Variants of a minibinder against a Nisaea heme-binding protein

The target is a heme-binding protein from Nisaea.

Target sequence: MKKTILACAALATLLALTPFHPSKAQNAEALVTYVSMKPEVALDLAKSALKICREAGYQVAVTVVDRAGMTQVVLRDRFAGPHTVSTATRKAWTAVSFRSSTLELSSLVQTDAVMAQLPNITNALVLGGGVPVLAAGKIVGGIGISGAPGADLDDDCAQKAIETIQEFLDF

Starting binder sequence: PKYNFDDLEGPTPEQFEEAFEESFQEEMEFYRQNHPELLTPEQIEPFRPVYRELMLIKWRKANGL

Co-folded model of the target and the binder:
């Protein structure tokens, strides 16, 4: 009751100014907001990744996930192996969840005792080819690729695909 | 408005811990909303320390450590 009075900005504002504003900010902290790619942008990213990998000679599956790790787009090239869709999806999820490329994570798992626990987390897949997508320094989603002859090549396709849309994300 | 971990050019250890807690709670909320089946005790036990360690690695790298 008194906190609604605290929202006053007039002369009573000196009475209400100092204490009332922080209560609103604290209530906002019980809720989160996030930015995710529009589906059309996620589709463009996936198409770019598929094309880049195909032109390099690879048949892949590509998954793009939103900020929450929920699948937005899945594309599978016609000769990509049967494992590739689920693998690409887990790579994308892992990259968003841990805010790092799965290629970087795979290196850390080899060299850090705490990070060695990462593969024990359900759905985590620490194989290169998952990359977080950032807009103005904030994570907005992730991309995962599976089907190139090496995890570093899956990662390379993903990185190059992100570059094709990065300008649209940073506006 | 949250502390951007990739811009950790000078946080104190106390500021790091605050930033970690904020970031981790944000991730747990995404899990609650989208993957509630992954919030079993067996899954959560390694998640927190792994997430914290990764943020610490990135913080050290940003500060030349």
């Amino acid at each position: 009751m008194k906190k609604t009075i605290l929202a006053c900005a007039a002369l009573a504002t000196l009475l209400a100014l100092t204490p009332f504003h922080p209560s609103k900010a604290q209530n906002a902290e019980a809720l989160v907001t996030y930015v995710s790619m529009k589906p059309e942008v996620a589709l463009d990213l996936a198409k770019s990744a598929l094309k880049i990998c195909r032109e390099a000679g690879y048949q892949v599956a590509v998954t793009v996930v939103d900020r929450a790790g929920m699948t937005q787009v899945v594309l599978r090239d016609r000769f990509a192996g049967p494992h590739t869709v689920s693998t690409a999806t887990r790579k994308a999820w892992t990259a968003v969840s841990f805010r790092s490329s799965t290629l970087e994570l795979s290196s850390l798992v080899q060299t850090d005792a705490v990070m060695a626990q990462l593969p024990n987390i359900t759905n985590a897949l620490v194989l290169g080819g998952g990359v977080p997508v950032l807009a103005a320094g904030k994570i907005v989603g992730g991309i995962g690729i599976s089907g190139a002859p090496g995890a570093d090549l899956d990662d390379d396709c993903a990185q190059k695909a992100i570059e094709t849309i990065q300008e649209f994300l940073d506006f | 408005p949250k502390y951007n971990f990739d811009d950790l050019e000078g946080p104190t250890p106390e500021q790091f811990e605050e930033a970690f807690e904020e970031s981790f709670q944000e991730e747990m909320e995404f899990y609650r909303q989208n993957h509630p089946e992954l919030l079993t005790p067996e899954q959560i036990e390694p998640f927190r320390p792994v997430y914290r360690e990764l943020m610490l690695i990135k913080w050290r790298k940003a500060n030349g450590l």

All structures and binding outcomes described here are predicted by computation, not measured.

Here is what D6Y+N34S does to the starting binder: it greatly raises predicted affinity. The starting design has no reliable placement on the target. In the variant, binder loop residue Y6 lies against target R99 and L134 and hydrogen-bonds to the R99 backbone, while S34, in another binder loop, meets target M70. The aromatic ring may supply an anchor that aspartate cannot, although neither change is tested alone. This variant becomes the parent, the best design so far, on which further changes are made.

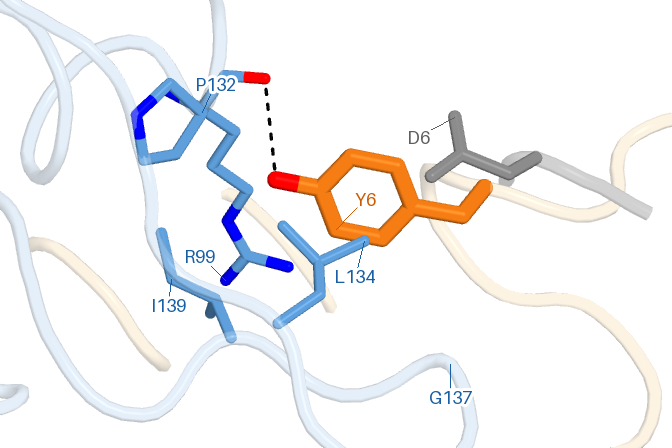
D6Y, with the old side chain in gray, the new in orange, and target residues including R99 and L134 in blue. In every panel, a dashed line is a polar contact in that particular model; the text follows the consensus of the predictions, so the two can differ.

For P49F+E53Y, the takeaway is that predicted binding deteriorates. In binder helix 2, F49 rests on target V114, which proline only grazes. Y53 keeps the glutamate's contacts with target D112, V114 and M115 and removes a negative charge near D112. Binder V50, however, loses target I121, suggesting that the added bulk disturbs how the helix sits. The parent is retained.

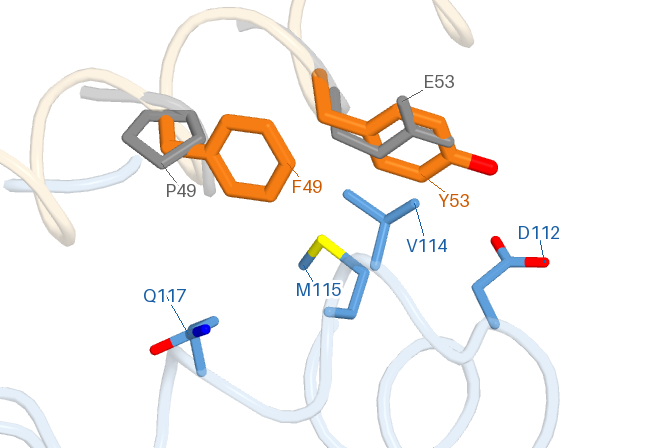
P49F+E53Y beside target D112, V114, M115 and Q117.

Per the model, E26L+I57H probably impairs recognition of the target severely. In helix 1, binder E26 forms salt bridges with target R67 and R99, which leucine merely brushes. In helix 2, H57 keeps the isoleucine's contact with target L108 and adds a hydrogen bond to target D112, but binder K58 loses its salt bridge to target E104. Lost charge pairing plausibly outweighs the new bond, and neither change is kept.

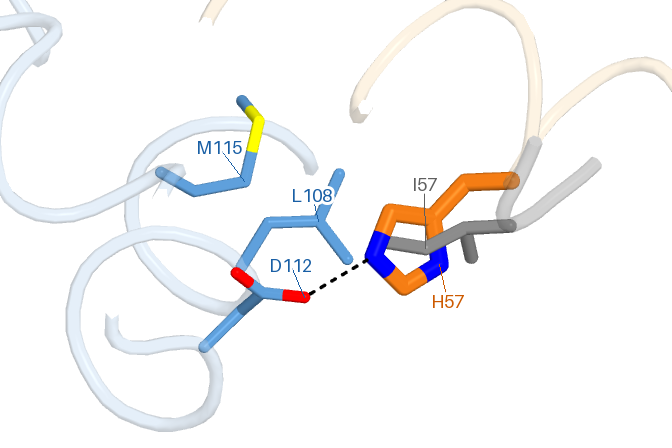
I57H beside target L108, D112 and M115.

The E26N+I57V variant is predicted to bind far less tightly than the parent and is discarded. It cannot be placed reliably, so its contacts are unknown. Asparagine lacks the charge that pairs binder E26 with target R67 and R99, and valine shortens the side chain resting on target L108. Either loss could contribute.

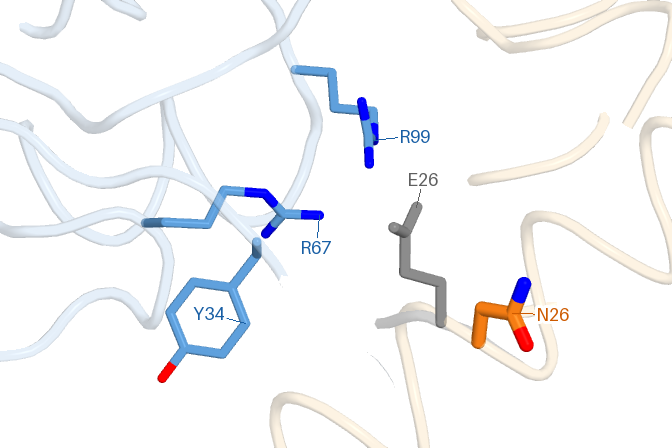
E26N beside target Y34, R67 and R99.

The effect of F30V+V50L is to lower predicted affinity sharply. Binder V30 still meets target Y34, R67 and A68, as phenylalanine does. L50 adds target F98 and V114 to the valine's contacts with M115, Q117, L118 and I121. Meanwhile, binder E26 loses its salt bridges and binder Y31 leaves target W93. The larger leucine may overfill its site and displace neighboring interactions, though its effect is not isolated. The parent stands.

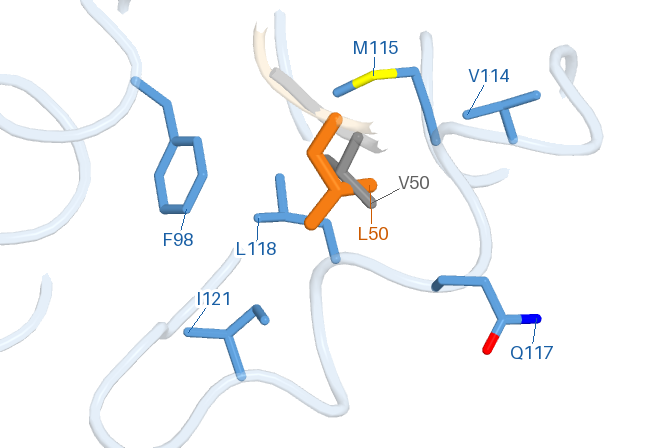
V50L among target F98, V114, M115, Q117, L118 and I121.

With E27N+K58E, computed binding deteriorates greatly. Binder E27 forms salt bridges with target R67 and R99, whereas N27 offers hydrogen bonds to R67 and the target S97 backbone. At binder position 58, a salt bridge with target E104 gives way to a pairing of like charges. The binder shifts, and its Y6 loses the backbone hydrogen bond and the contact with target L134. Poorer charge matching is the likely cause, and both changes are dropped.

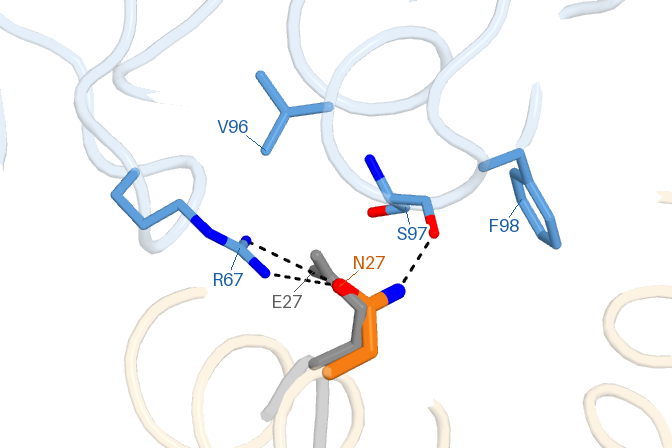
E27N near target R67, V96, S97 and F98, with the old binder superimposed on the new pose.

According to the model, E26Y+E53V probably does serious harm to recognition, and no dependable binding arrangement emerges. Tyrosine cannot reproduce the salt bridges from binder E26 to target R67 and R99, and valine offers less reach toward target D112, V114 and M115. Any relief of repulsion near D112 appears insufficient to compensate. The parent is unchanged.

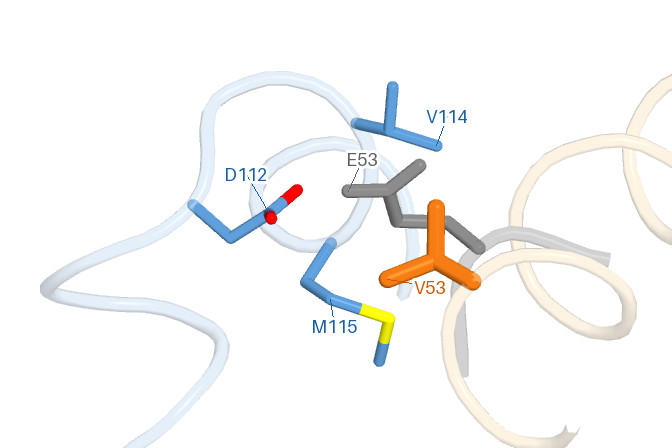
E53V beside target D112, V114 and M115.

The complex with the V50L+E53W variant is expected to be much weaker than the parent's, and its geometry is uncertain. In the parent, binder V50 and E53 sit about a helical turn apart and both touch target M115. Enlarging them together may crowd this closely fitted surface. Neither change is carried forward.

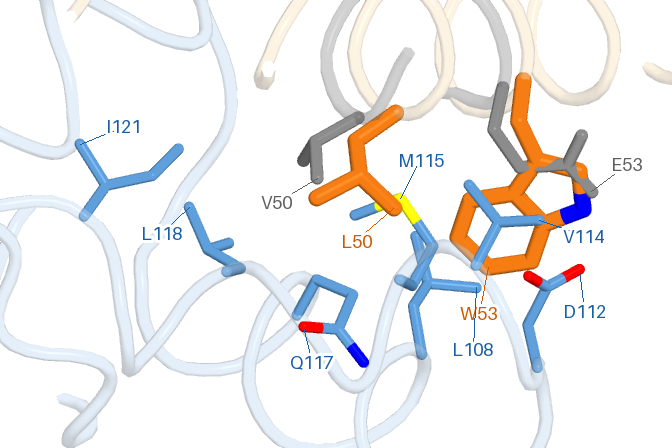
V50L+E53W superimposed on the parent's pose, near target D112, V114, M115, L118 and I121.

Introducing Q43R leaves predicted affinity about the same. In helix 2, binder Q43 hydrogen-bonds to target T122, which arginine only skims. Elsewhere, binder Y6 reaches target I139 and binder Q33 gains a hydrogen bond to target Y34, perhaps offsetting the loss. The parent keeps Q43.

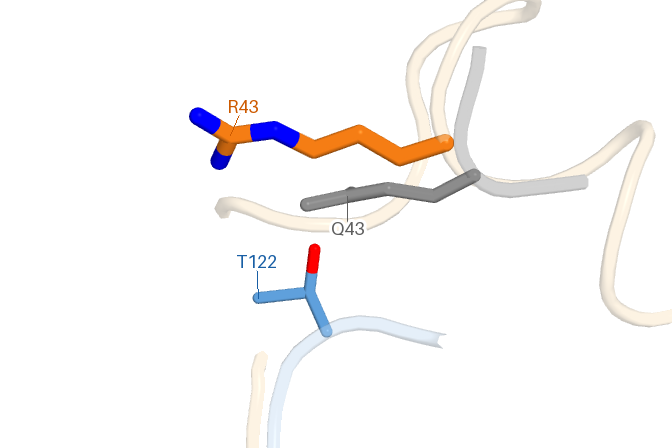
Q43R beside target T122.

The takeaway for Y31T+P46A is that predicted binding improves greatly. Binder Y31, in helix 1, lies against target W93 and S97, whereas T31 makes no lasting target contact. In helix 2, A46 touches target I121 more lightly than proline does. Binder S34 gains target G69, and binder E26 loses its salt bridge to target R67. These contacts do not explain the gain; replacing a proline may favor the helix, but the changes are not separated. Both enter the new parent.

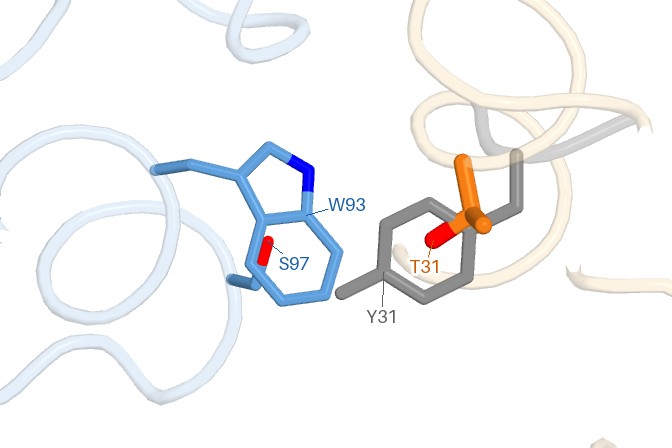
Y31T beside target W93 and S97.

Per the model, F5Y+E27D probably impairs recognition. Binder loop residue F5 rests on target R99, while Y5 hardly reaches it. D27 preserves the salt bridges to target R67 and R99 but loses the glutamate's packing against target S97 and R99, and binder Y51 moves its hydrogen bond from R99 to the S97 backbone. Close fit around R99 therefore seems to matter alongside charge. The variant is set aside.

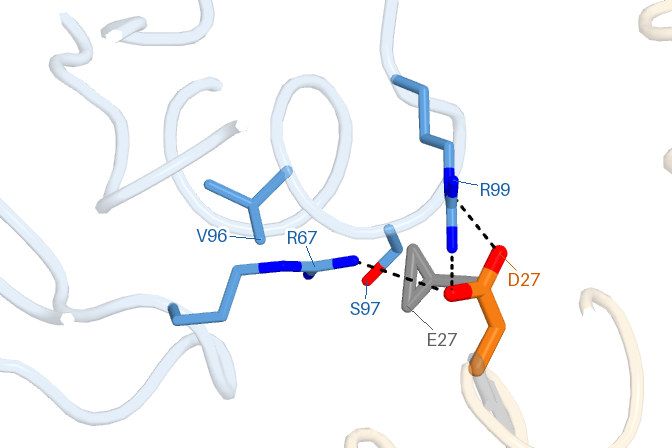
E27D beside target R67, V96, S97 and R99.

The F30L+Q33E variant is modelled as binding about as tightly as the parent. Binder L30 covers target Y34, R67 and A68, as the ring does. Late in helix 1, E33 keeps the glutamine's hydrogen bond to Y34 and contact with A68, and adds target M70, but brings a negative charge near target D66. These effects may cancel, and the parent is retained.

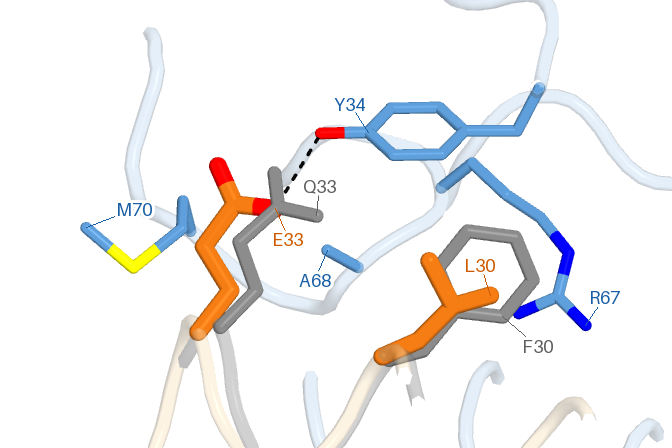
F30L+Q33E beside target Y34, R67, A68 and M70.

Making F30G+E53R keeps predicted affinity essentially unchanged. Glycine gives up most of the packing of binder F30 against target Y34, R67 and A68. Binder R53 replaces the like-charge pairing with target D112 by a salt bridge, and binder E26 regains target R67. Better electrostatics may balance poorer packing, or both effects may be small. Neither change is adopted.

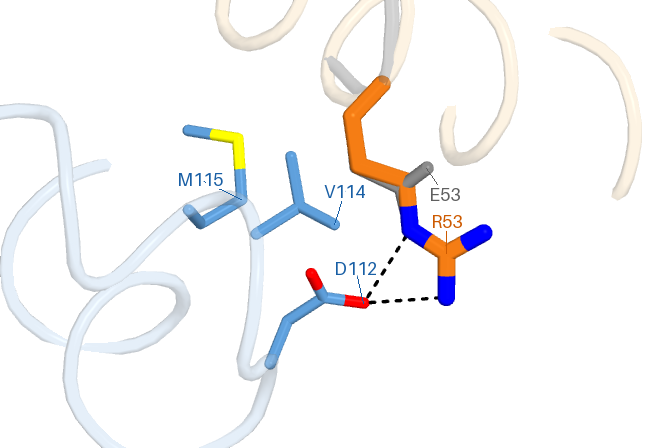
E53R beside target D112, V114 and M115.

For P49V, predicted binding improves. Valine, like proline, only grazes target V114, so direct contact offers little explanation. Elsewhere, binder Q43 gains hydrogen bonds to the backbone of target N120 and T122, and binder E26 pairs with target R67. Removing proline without adding a bulky ring may let helix 2 settle more favorably. This variant becomes the parent.

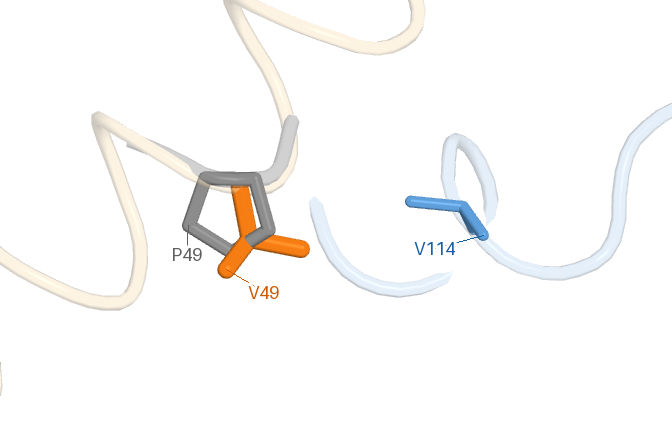
P49V beside target V114.

The model suggests that A46T probably leaves recognition intact. Threonine sits against target I121, which binder A46 scarcely reaches, but the extra contact brings no evident benefit. The parent keeps alanine.

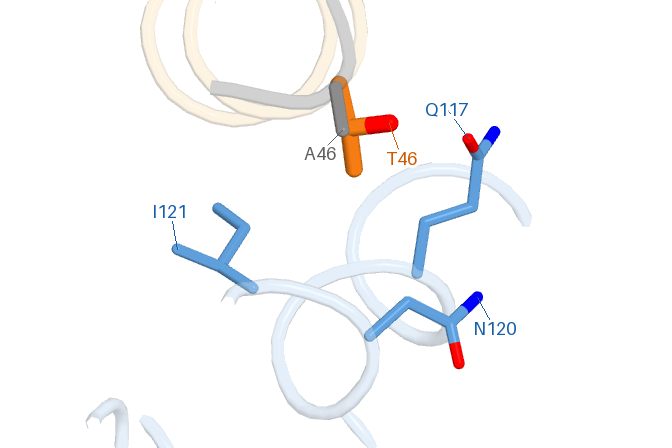
A46T beside target Q117, N120 and I121.

The P11L+Q33K variant is predicted to bind more tightly than the parent. Binder loop position 11 makes no persistent target contact with either side chain. K33 keeps the contact with target A68 and makes a hydrogen bond to target Y34 that Q33 lacks in this parent, while binder Y6 loses target I139. The hydrogen bond may help, but an indirect effect of P11L cannot be excluded. Both changes are carried forward.

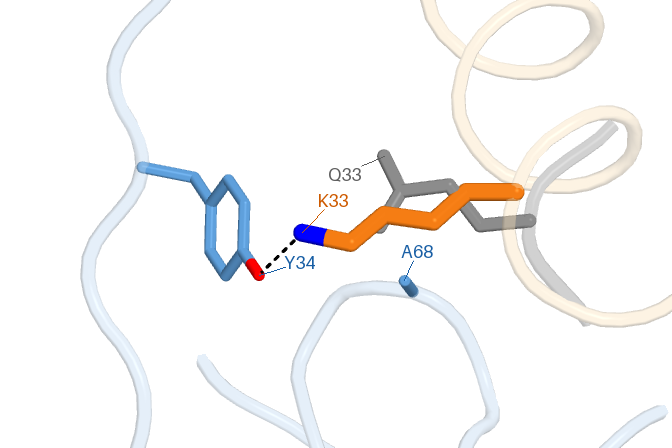
Q33K beside target Y34 and A68.

Here is what A46G does to this binder: it keeps predicted affinity about level. Glycine, like alanine, makes only marginal contact with target I121. Hydrogen bonds from binder K33 to target Y34 and from binder Q43 to the target N120 backbone disappear, as does contact between binder F47 and target W93, suggesting some tolerance in these interactions. The change is not kept.

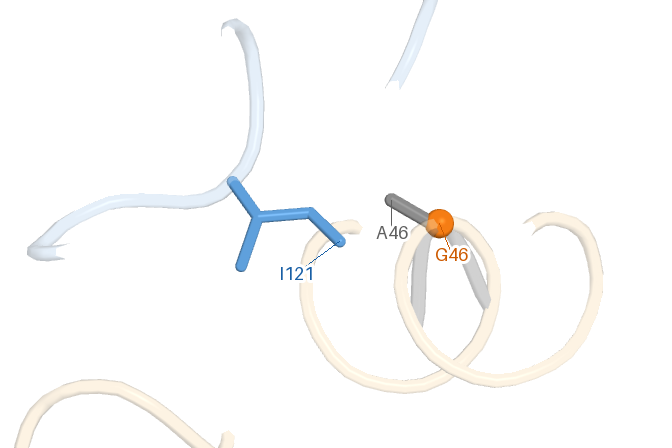
A46G beside target I121.

The best design overall carries D6Y+P11L+Y31T+Q33K+N34S+P46A+P49V. It has a confidently modelled interface and is predicted to bind far better than the starting binder.

Final binder sequence: PKYNFYDLEGLTPEQFEEAFEESFQEEMEFTRKSHPELLTPEQIEAFRVVYRELMLIKWRKANGL

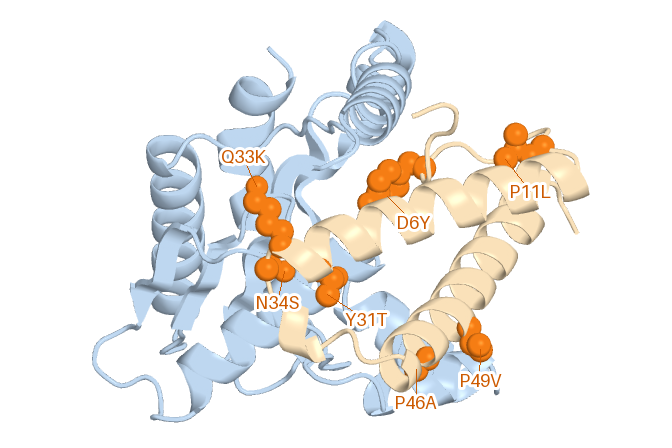
The whole final complex, with the target in pale blue, the binder in pale orange, and side chains that differ from the start as orange spheres.

The predictions favor a binder that surrounds target R67 and R99 with acidic side chains and close packing. Glutamates at binder positions 26 and 27 supply the charge, aromatic F5 and Y6 lie against R99, and Y6, S23 and Y51 hydrogen-bond to it. Binder F30, K33 and a small S34 cover target Y34 and the loop from R67 to M70, while binder H35 and L38 meet target W93. Along helix 2, hydrophobic F47, V50, L54 and I57 fit the surface formed by target F98, L105, L108, M115, L118 and I121. Polar contacts flank them, from binder Q43 to target N120 and T122 and from binder K58 to target E104.

The predictions also favor small or modest residues in place of proline at binder positions 46 and 49, with threonine at 31 as part of a paired change. Positions 30, 43 and 46 allow some variety. They disfavor variants that remove the charge at 26 or 27, shorten E27, reverse the charge at 58, enlarge V50, replace I57, or put an aromatic residue or valine at 53. Each of these appears only alongside a second change, so its individual cost remains an inference.